# Antibody Fv design against a fucolectin tachylectin-4 pentraxin-1 domain-containing protein

Target, from Percomorphaceae: MENKVSLCDTNHSYCLLLMYLTVNVAPRGRATQSAEPLSVETDPSMAIDSYRNPTELEKTCASVPMQDDPWWRLDLRSIYHITSVSITVTQCCHEQLNGAEIRVGLREDIGNHRCAVVSTAVGRYKYDYQCESMFARFLHVVLPGQQRNLSVCEVQVYGSACMPRTEHSQMTWKSNSMM

Starting Fv, heavy (HC) and light (LC) chains each numbered sequentially: VH: QVQLQQSGADLVRPGASVKLSCTASGFTVSIYPMHWVKQRPEQGLEWIGRINLRKGEIKYAPKFQDKATLTADTSSNTAYLQLSSLTSEDTAVYYCGRETSIISWGQGTTLTVSS VL: DIVMTQSQKLMSTSVGDRVSITCKASQIVGRFLAWYQQKPGQSPKPLIYLANRRATGVPDRFTGSGSGTDFTLTINNVQSDDLADYFCLQLYKEPHTFGAGTKLELK

Co-folded model of the target and the binder:
Amino acid sequence: MENKVSLCDTNHSYCLLLMYLTVNVAPRGRATQSAEPLSVETDPSMAIDSYRNPTELEKTCASVPMQDDPWWRLDLRSIYHITSVSITVTQCCHEQLNGAEIRVGLREDIGNHRCAVVSTAVGRYKYDYQCESMFARFLHVVLPGQQRNLSVCEVQVYGSACMPRTEHSQMTWKSNSMM
Amino acid sequence: QVQLQQSGADLVRPGASVKLSCTASGFTVSIYPMHWVKQRPEQGLEWIGRINLRKGEIKYAPKFQDKATLTADTSSNTAYLQLSSLTSEDTAVYYCGRETSIISWGQGTTLTVSS
Amino acid sequence: DIVMTQSQKLMSTSVGDRVSITCKASQIVGRFLAWYQQKPGQSPKPLIYLANRRATGVPDRFTGSGSGTDFTLTINNVQSDDLADYFCLQLYKEPHTFGAGTKLELK
Repeated sequence: MENKVSLCDTNHSYCLLLMYLTVNVAPRGRATQSAEPLSVETDPSMAIDSYRNPTELEKTCASVPMQDDPWWRLDLRSIYHITSVSITVTQCCHEQLNGAEIRVGLREDIGNHRCAVVSTAVGRYKYDYQCESMFARFLHVVLPGQQRNLSVCEVQVYGSACMPRTEHSQMTWKSNSMM
Repeated sequence: QVQLQQSGADLVRPGASVKLSCTASGFTVSIYPMHWVKQRPEQGLEWIGRINLRKGEIKYAPKFQDKATLTADTSSNTAYLQLSSLTSEDTAVYYCGRETSIISWGQGTTLTVSS
Repeated sequence: DIVMTQSQKLMSTSVGDRVSITCKASQIVGRFLAWYQQKPGQSPKPLIYLANRRATGVPDRFTGSGSGTDFTLTINNVQSDDLADYFCLQLYKEPHTFGAGTKLELK
């Protein structure tokens, strides 16, 4: 895959995108959700923690107790250029995810752009969506409706780092100008 | 506001039984797992067991399997720890706790078993 | 049963110091490790969960680190209000087990 440096525009500001690699940036973030989990094993971080239980091969899952319009939020802690999002669920609970909205953007609340709506299928536990040309710090999985159970076992967010314009332009364009 | 209010201090004779209570407010004991622990100065904290009404599960540490009985009453939103055949070794502070991402404890109940 | 060992029973410190309290599990517990603070006559208060995440209302001078079997609670810029007993709890496998505690006192 070819590495490149390009300008990115975040809310009328420029930043240089270090496009060396598109990687899963979800583990770099901090997860929260709309209500306290029902056990230590269903903490919101279970959906982004590539660390598995030392003696188990099965993925643990984040779970939001039954409520109206439950949500799970990932704060990536930096702005990334997002290319794709992947959501994994367990076999027992995949129908519960049907109609979930994947929202990405710069807002901390659930008002970000909806880049996908999950449509579940029997026997399918991993759902991949393109969220191209999205600059985001926050990702939400929102499950609209009354008395819904939201459970996600893994959320992967593929993207590239975005460096602030001021810092990057001093390093990059000053060198180029001298030639 | 989430709170756990435990029953008051109790003084009992050896050989008796006692039932300690833990009343929840701000959440329901039918949904969140409830834990019990025993604290003594020389032996520290020991886990007694867990009751999870949502899953219909009750678990005990092996040491307490013949000593402790965990129950709960959804109508009063109260968890109970019953201790049987009391001895001086049962003199301790007992805490109930609600499990979320961590266990948060009530204020404790001091039990004294003395002749 | 998983044995949780806190090798230091007593630590003396001064206000403004940095202290580190250790906890070692006899078996791998991953990151299912919590830290508690207990003052005399009070119930244990949650400090850290999942090895390194602060509980609600806990100042950021408290940090947790480690995974697997070796864990550390670090208190930066110790305050007089931080003088208490500190103990770990593994939440990986039942029966859940506690460390014996480390008492932090002013000296």

All structures and binding effects here were computed and should not be taken as experimental results.

## Trial 1

With HC Y32I, LC I28M and LC R53G swapped in, the Fv ended up a far weaker predicted binder than the incumbent, the starting design. HC Tyr32, in CDR-H1, had rested against target Leu38 and hydrogen-bonded to the Glu36 backbone, a bond isoleucine's side chain cannot make. LC Ile28 had touched target Pro54, while LC Arg53 had only grazed Ser45. The variant could not be placed reliably, so its contacts were unknown.

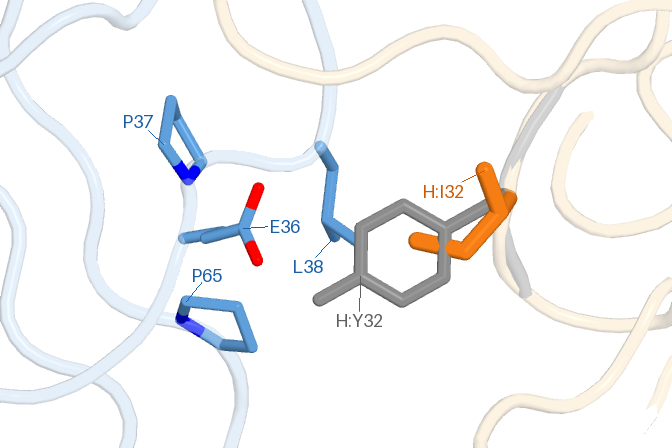
HC Y32I overlaid on the incumbent's pose near target Glu36 and Leu38, with the old side chain gray, the new one orange and target residues blue. Dashes in these pictures mark polar contacts in a single prediction; some don't hold up in repeat predictions, and the text doesn't count them.

## Trial 2

When HC I31D, HC Y32F and LC F32I were introduced, the computed verdict was impairment. HC Asp31 only brushed target Leu38, where isoleucine had nestled. HC Phe32 still met Leu38 but lacked the hydroxyl to bond with Glu36. In CDR-L1, LC Phe32 had covered target Val40, Glu41 and Met46; isoleucine reached only Val40. LC Tyr92 also lost target Asn53 and Thr55. Reduced nonpolar contact was a plausible cause.

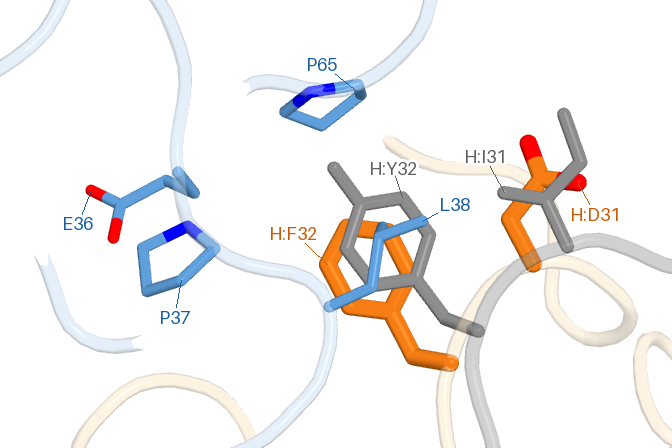
HC Y32F and I31D near target Glu36, Pro37 and Leu38.

## Trial 3

HC T100S, LC F32Y and LC L91V were checked in silico and looked like a large downgrade. In CDR-H3, HC Thr100 had hydrogen-bonded to target Glu36 and paired backbones with Val40. LC Leu91 had only skimmed Val40. Serine removed a methyl group, and tyrosine added a hydroxyl near target Val40 and Met46, but without a dependable model of the complex neither could be blamed.

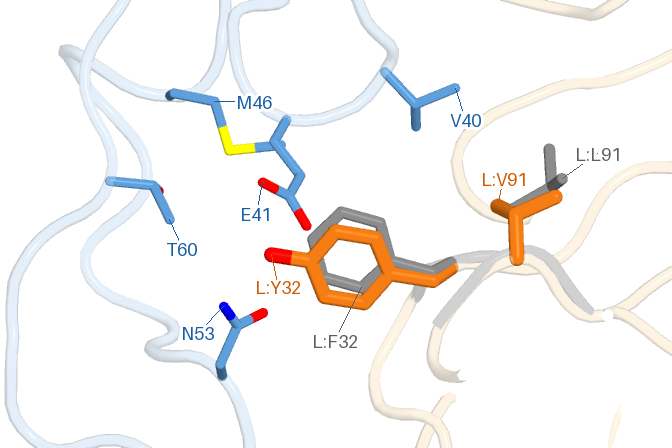
LC F32Y and L91V overlaid on the incumbent's pose near target Val40, Glu41 and Met46.

## Trial 4

Next came HC Y32F, HC S101E and LC Y49F, which badly hurt predicted binding. HC Ser101 had hydrogen-bonded to target Asp43, so glutamate may have set one negative charge against another. The other edits removed hydroxyls from HC Tyr32 and from framework LC Tyr49, which lay at the fringe of Asp43. The variant's position remained uncertain.

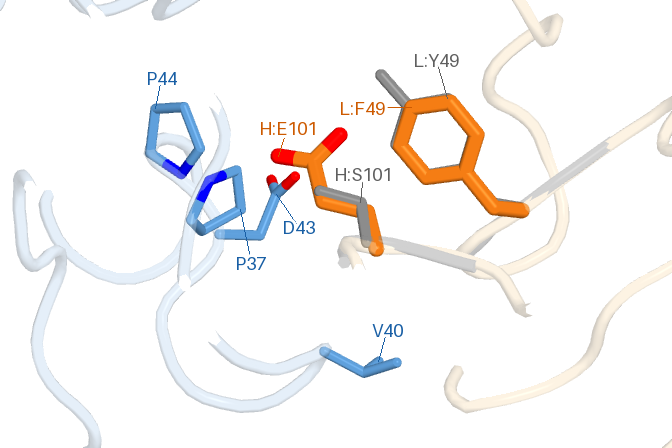
HC S101E and LC Y49F overlaid on the incumbent's pose near target Val40 and Asp43.

## Trial 5

With LC G30N, Y49L and Y92F, predicted binding went down sharply. LC Gly30 and Tyr49 had made only glancing contact with target Tyr51 and Asp43, respectively. LC Tyr92, in CDR-L3, had leaned on target Asn53 and hydrogen-bonded to Thr55, a bond unavailable to phenylalanine. No trustworthy placement emerged to show which change mattered.

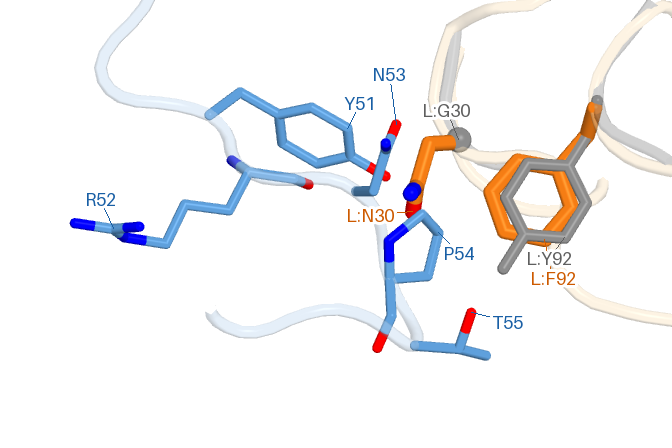
LC Y92F and G30N overlaid on the incumbent's pose near target Tyr51, Asn53 and Thr55.

## Trial 6

Swapping in HC I102Y, LC R31K and LC Y92F gave a stronger predicted binder, which became the incumbent. LC Lys31 kept arginine's salt bridge to target Asp49 and its contact with Tyr51, trading a hydrogen bond to Ser45 for contact with Met46. LC Leu50 gained target Val40, which HC Tyr102 only grazed, as isoleucine had.

LC Phe92 largely let go of target Asn53 and Thr55, so the Thr55 hydrogen bond appeared dispensable. Closer contact around target Val40 and Met46 may have supplied the gain, though no edit was isolated.

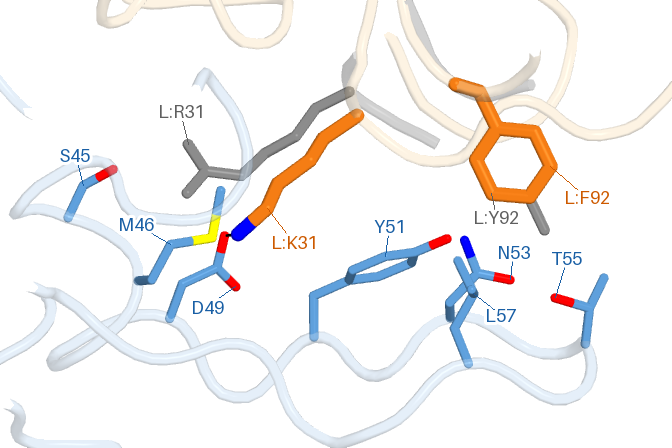
LC R31K and Y92F near target Met46, Asp49, Tyr51 and Thr55.

## Trial 7

When HC Y32I, HC Y102M and LC F32I were introduced, the predicted verdict was severe impairment. Three aromatic rings went at once: HC Tyr32 from target Glu36 and Leu38, LC Phe32 from target Val40, Glu41 and Met46, and the peripheral HC Tyr102. Isoleucine probably could not cover the same surface as a flat ring, although the variant's binding mode was unresolved.

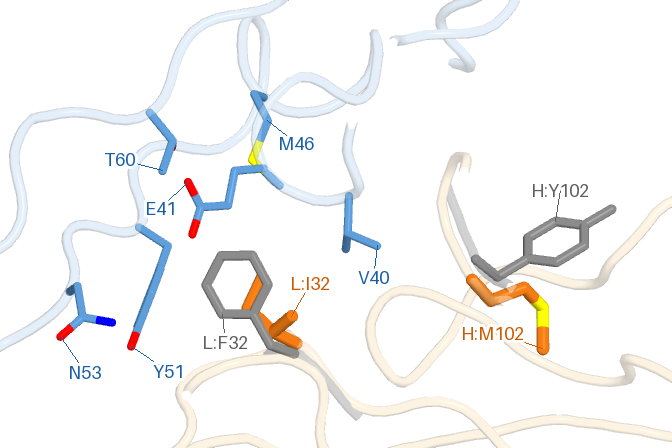
LC F32I and HC Y102M overlaid on the incumbent's pose near target Val40, Glu41 and Met46.

## Trial 8

Checked in silico, HC R54F, HC E99Y and LC F32H looked like a major downgrade. HC Arg54, in CDR-H2, had lain against target Leu38. HC Glu99 had touched target Ser39 and Val40 and hydrogen-bonded to the Val40 backbone. Rigid rings may have fitted poorly in place of these flexible side chains, and histidine made LC position 32 more polar. No credible complex was available to test either idea.

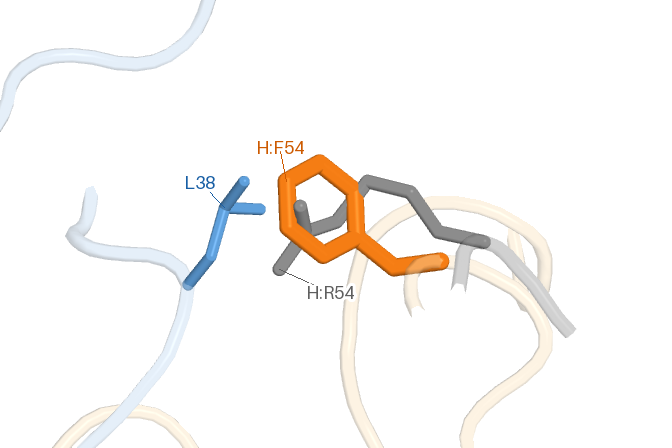
HC R54F overlaid on the incumbent's pose beside target Leu38.

## Trial 9

The next edits were HC R98K, LC K31N and LC F32I, and they hurt predicted binding. HC Lys98 preserved arginine's salt bridge to target Glu36. Short, neutral LC Asn31, however, lost the bridge to target Asp49 and the contacts with Met46 and Tyr51. LC Ile32 scarcely reached target Val40 and Met46, LC Leu50 lost both, and HC Tyr32 lost its bond to the Glu36 backbone. The weakened CDR-L1 contacts seemed the likeliest explanation.

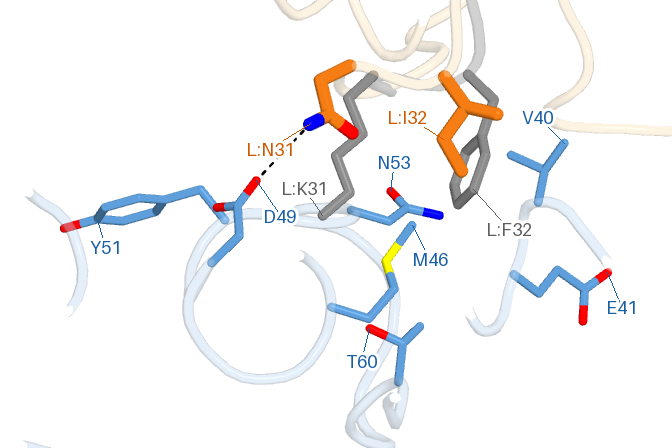
LC F32I and K31N near target Val40, Met46, Asp49 and Tyr51.

## Trial 10

With HC R54K, HC S101A and LC F92R, computed binding fell steeply. Alanine removed the hydroxyl through which HC Ser101 had bonded to target Asp43. HC Lys54 kept the positive charge beside target Leu38, while LC Arg92 added one where phenylalanine had hardly met target Asn53 and Thr55. The lost hydrogen bond was a reasonable suspect, but the modelled arrangement was too uncertain to confirm it.

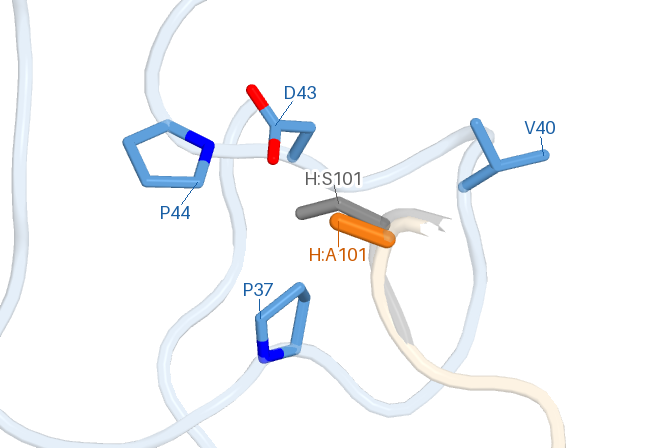
HC S101A near target Val40, Asp43 and Pro44.

## Trial 11

After HC I31P, HC S101D and LC R53I were swapped in, the Fv ended up a much weaker predicted binder. As in trial 4, an acid replaced the serine facing target Asp43, suggesting repulsion. Proline could also have distorted CDR-H1 near target Leu38, and isoleucine replaced an LC arginine that now rested on target Ser45. The variant found no convincing position on the target.

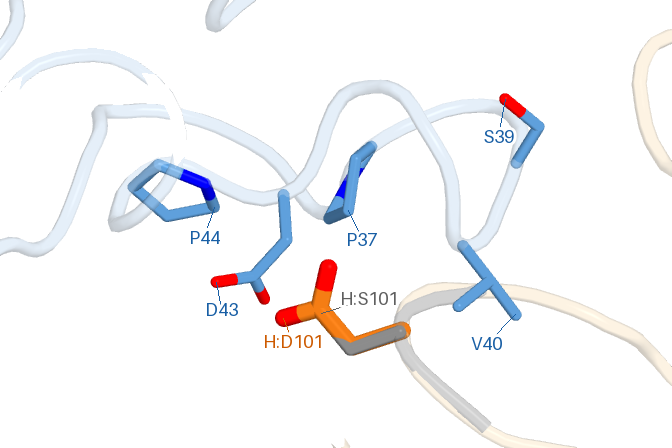
HC S101D overlaid on the incumbent's pose near target Val40 and Asp43.

## Trial 12

When HC I31K, HC Y32F and LC F92M were introduced, the computed verdict was heavy impairment. HC Ile31 had been only lightly engaged with target Leu38, as had LC Phe92 with target Asn53 and Thr55. Phenylalanine again removed the HC Tyr32 hydroxyl beside target Glu36. With no reliable structure for the variant, these modest contacts did not explain so large a drop.

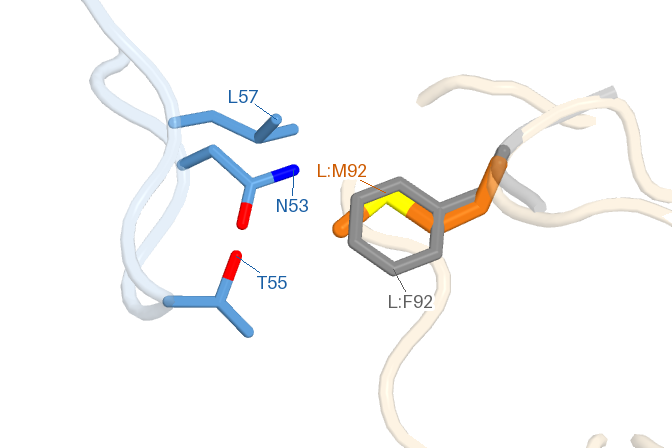
LC F92M overlaid on the incumbent's pose near target Asn53, Thr55 and Leu57.

## Trial 13

HC I31T, LC G30R and LC R53N were checked in silico and looked like an upgrade, so this variant became the incumbent. Where glycine had only skimmed target Tyr51, LC Arg30 lay against the ring and formed a salt bridge with Asp49. HC Thr31 stayed marginal at target Leu38, and LC Asn53 gave up the Ser45 contact.

LC Lys31 lost target Tyr51, and HC Tyr32 lost its bond to the Glu36 backbone, so that bond appeared nonessential. The long, positive LC Arg30 was the likeliest source of the gain, though it was never tested alone.

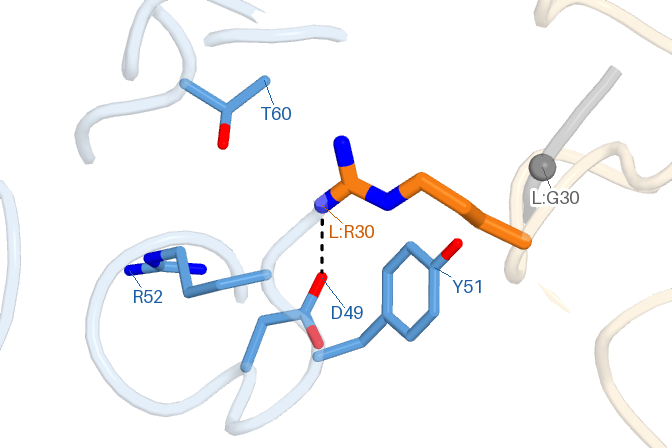
LC G30R near target Asp49 and Tyr51.

## Trial 14

Then came HC T31S, R54K and T100W, which greatly hurt predicted binding. HC Ser31 and Lys54 met target Leu38 much as their predecessors had. HC Trp100 retained the contact with target Glu36 and the backbone bond to Val40, and additionally reached Pro37. The contacts did not explain the loss.

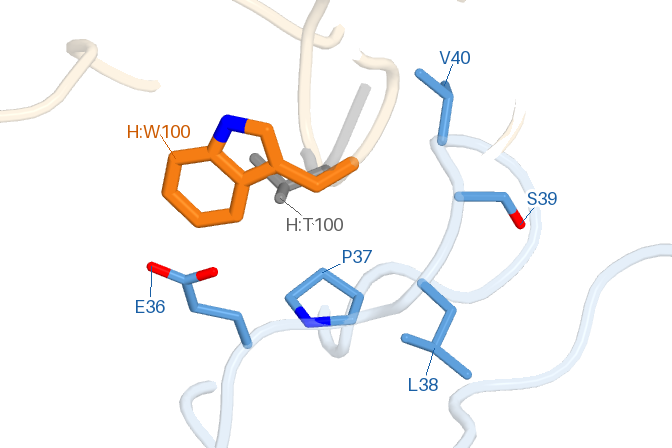
HC T100W near target Glu36, Pro37 and Val40.

## Best design and what the target wants

The trial 13 design was best overall, with a confidently modelled interface and far better predicted binding than the start. It carried HC I102Y, LC R31K and LC Y92F from trial 6, plus HC I31T, LC G30R and LC R53N.

Final sequence: VH: QVQLQQSGADLVRPGASVKLSCTASGFTVSTYPMHWVKQRPEQGLEWIGRINLRKGEIKYAPKFQDKATLTADTSSNTAYLQLSSLTSEDTAVYYCGRETSYISWGQGTTLTVSS VL: DIVMTQSQKLMSTSVGDRVSITCKASQIVRKFLAWYQQKPGQSPKPLIYLANNRATGVPDRFTGSGSGTDFTLTINNVQSDDLADYFCLQLFKEPHTFGAGTKLELK

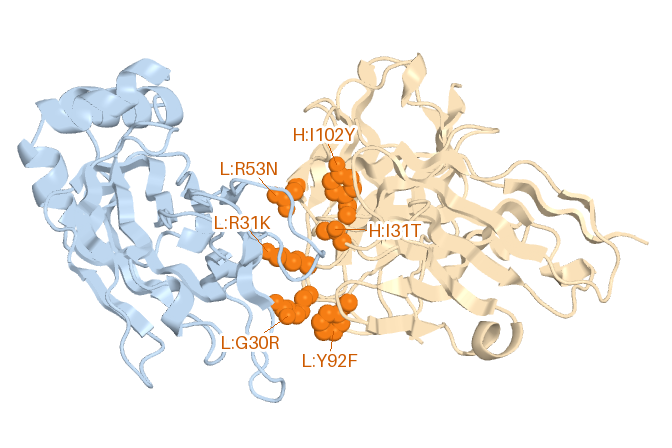
The final complex, with the target pale blue, the Fv pale orange and side chains that differ from the start as orange spheres.

The predictions favored a binder that complemented three acidic target residues, mostly in loops. Glu36 took a salt bridge from HC Arg98, and Asp43 a hydrogen bond from the small hydroxyl side chain of HC Ser101. Around Asp49, long positive side chains were preferred: LC Arg30 bridged to it and touched Tyr51, while LC Lys31 contacted it and the helical Ser45 and Met46.

Target Val40 and Met46 favored nonpolar cover from LC Phe32 and Leu50, with HC Glu99 and Thr100 bonding to the Val40 backbone. HC Tyr32 and Arg54 covered target Leu38.

The predictions argued against acids at HC 101, a short neutral residue at LC 31, and replacing HC Tyr32, Arg54, Thr100 or LC Phe32. Because edits always came in groups, these preferences remained inferences.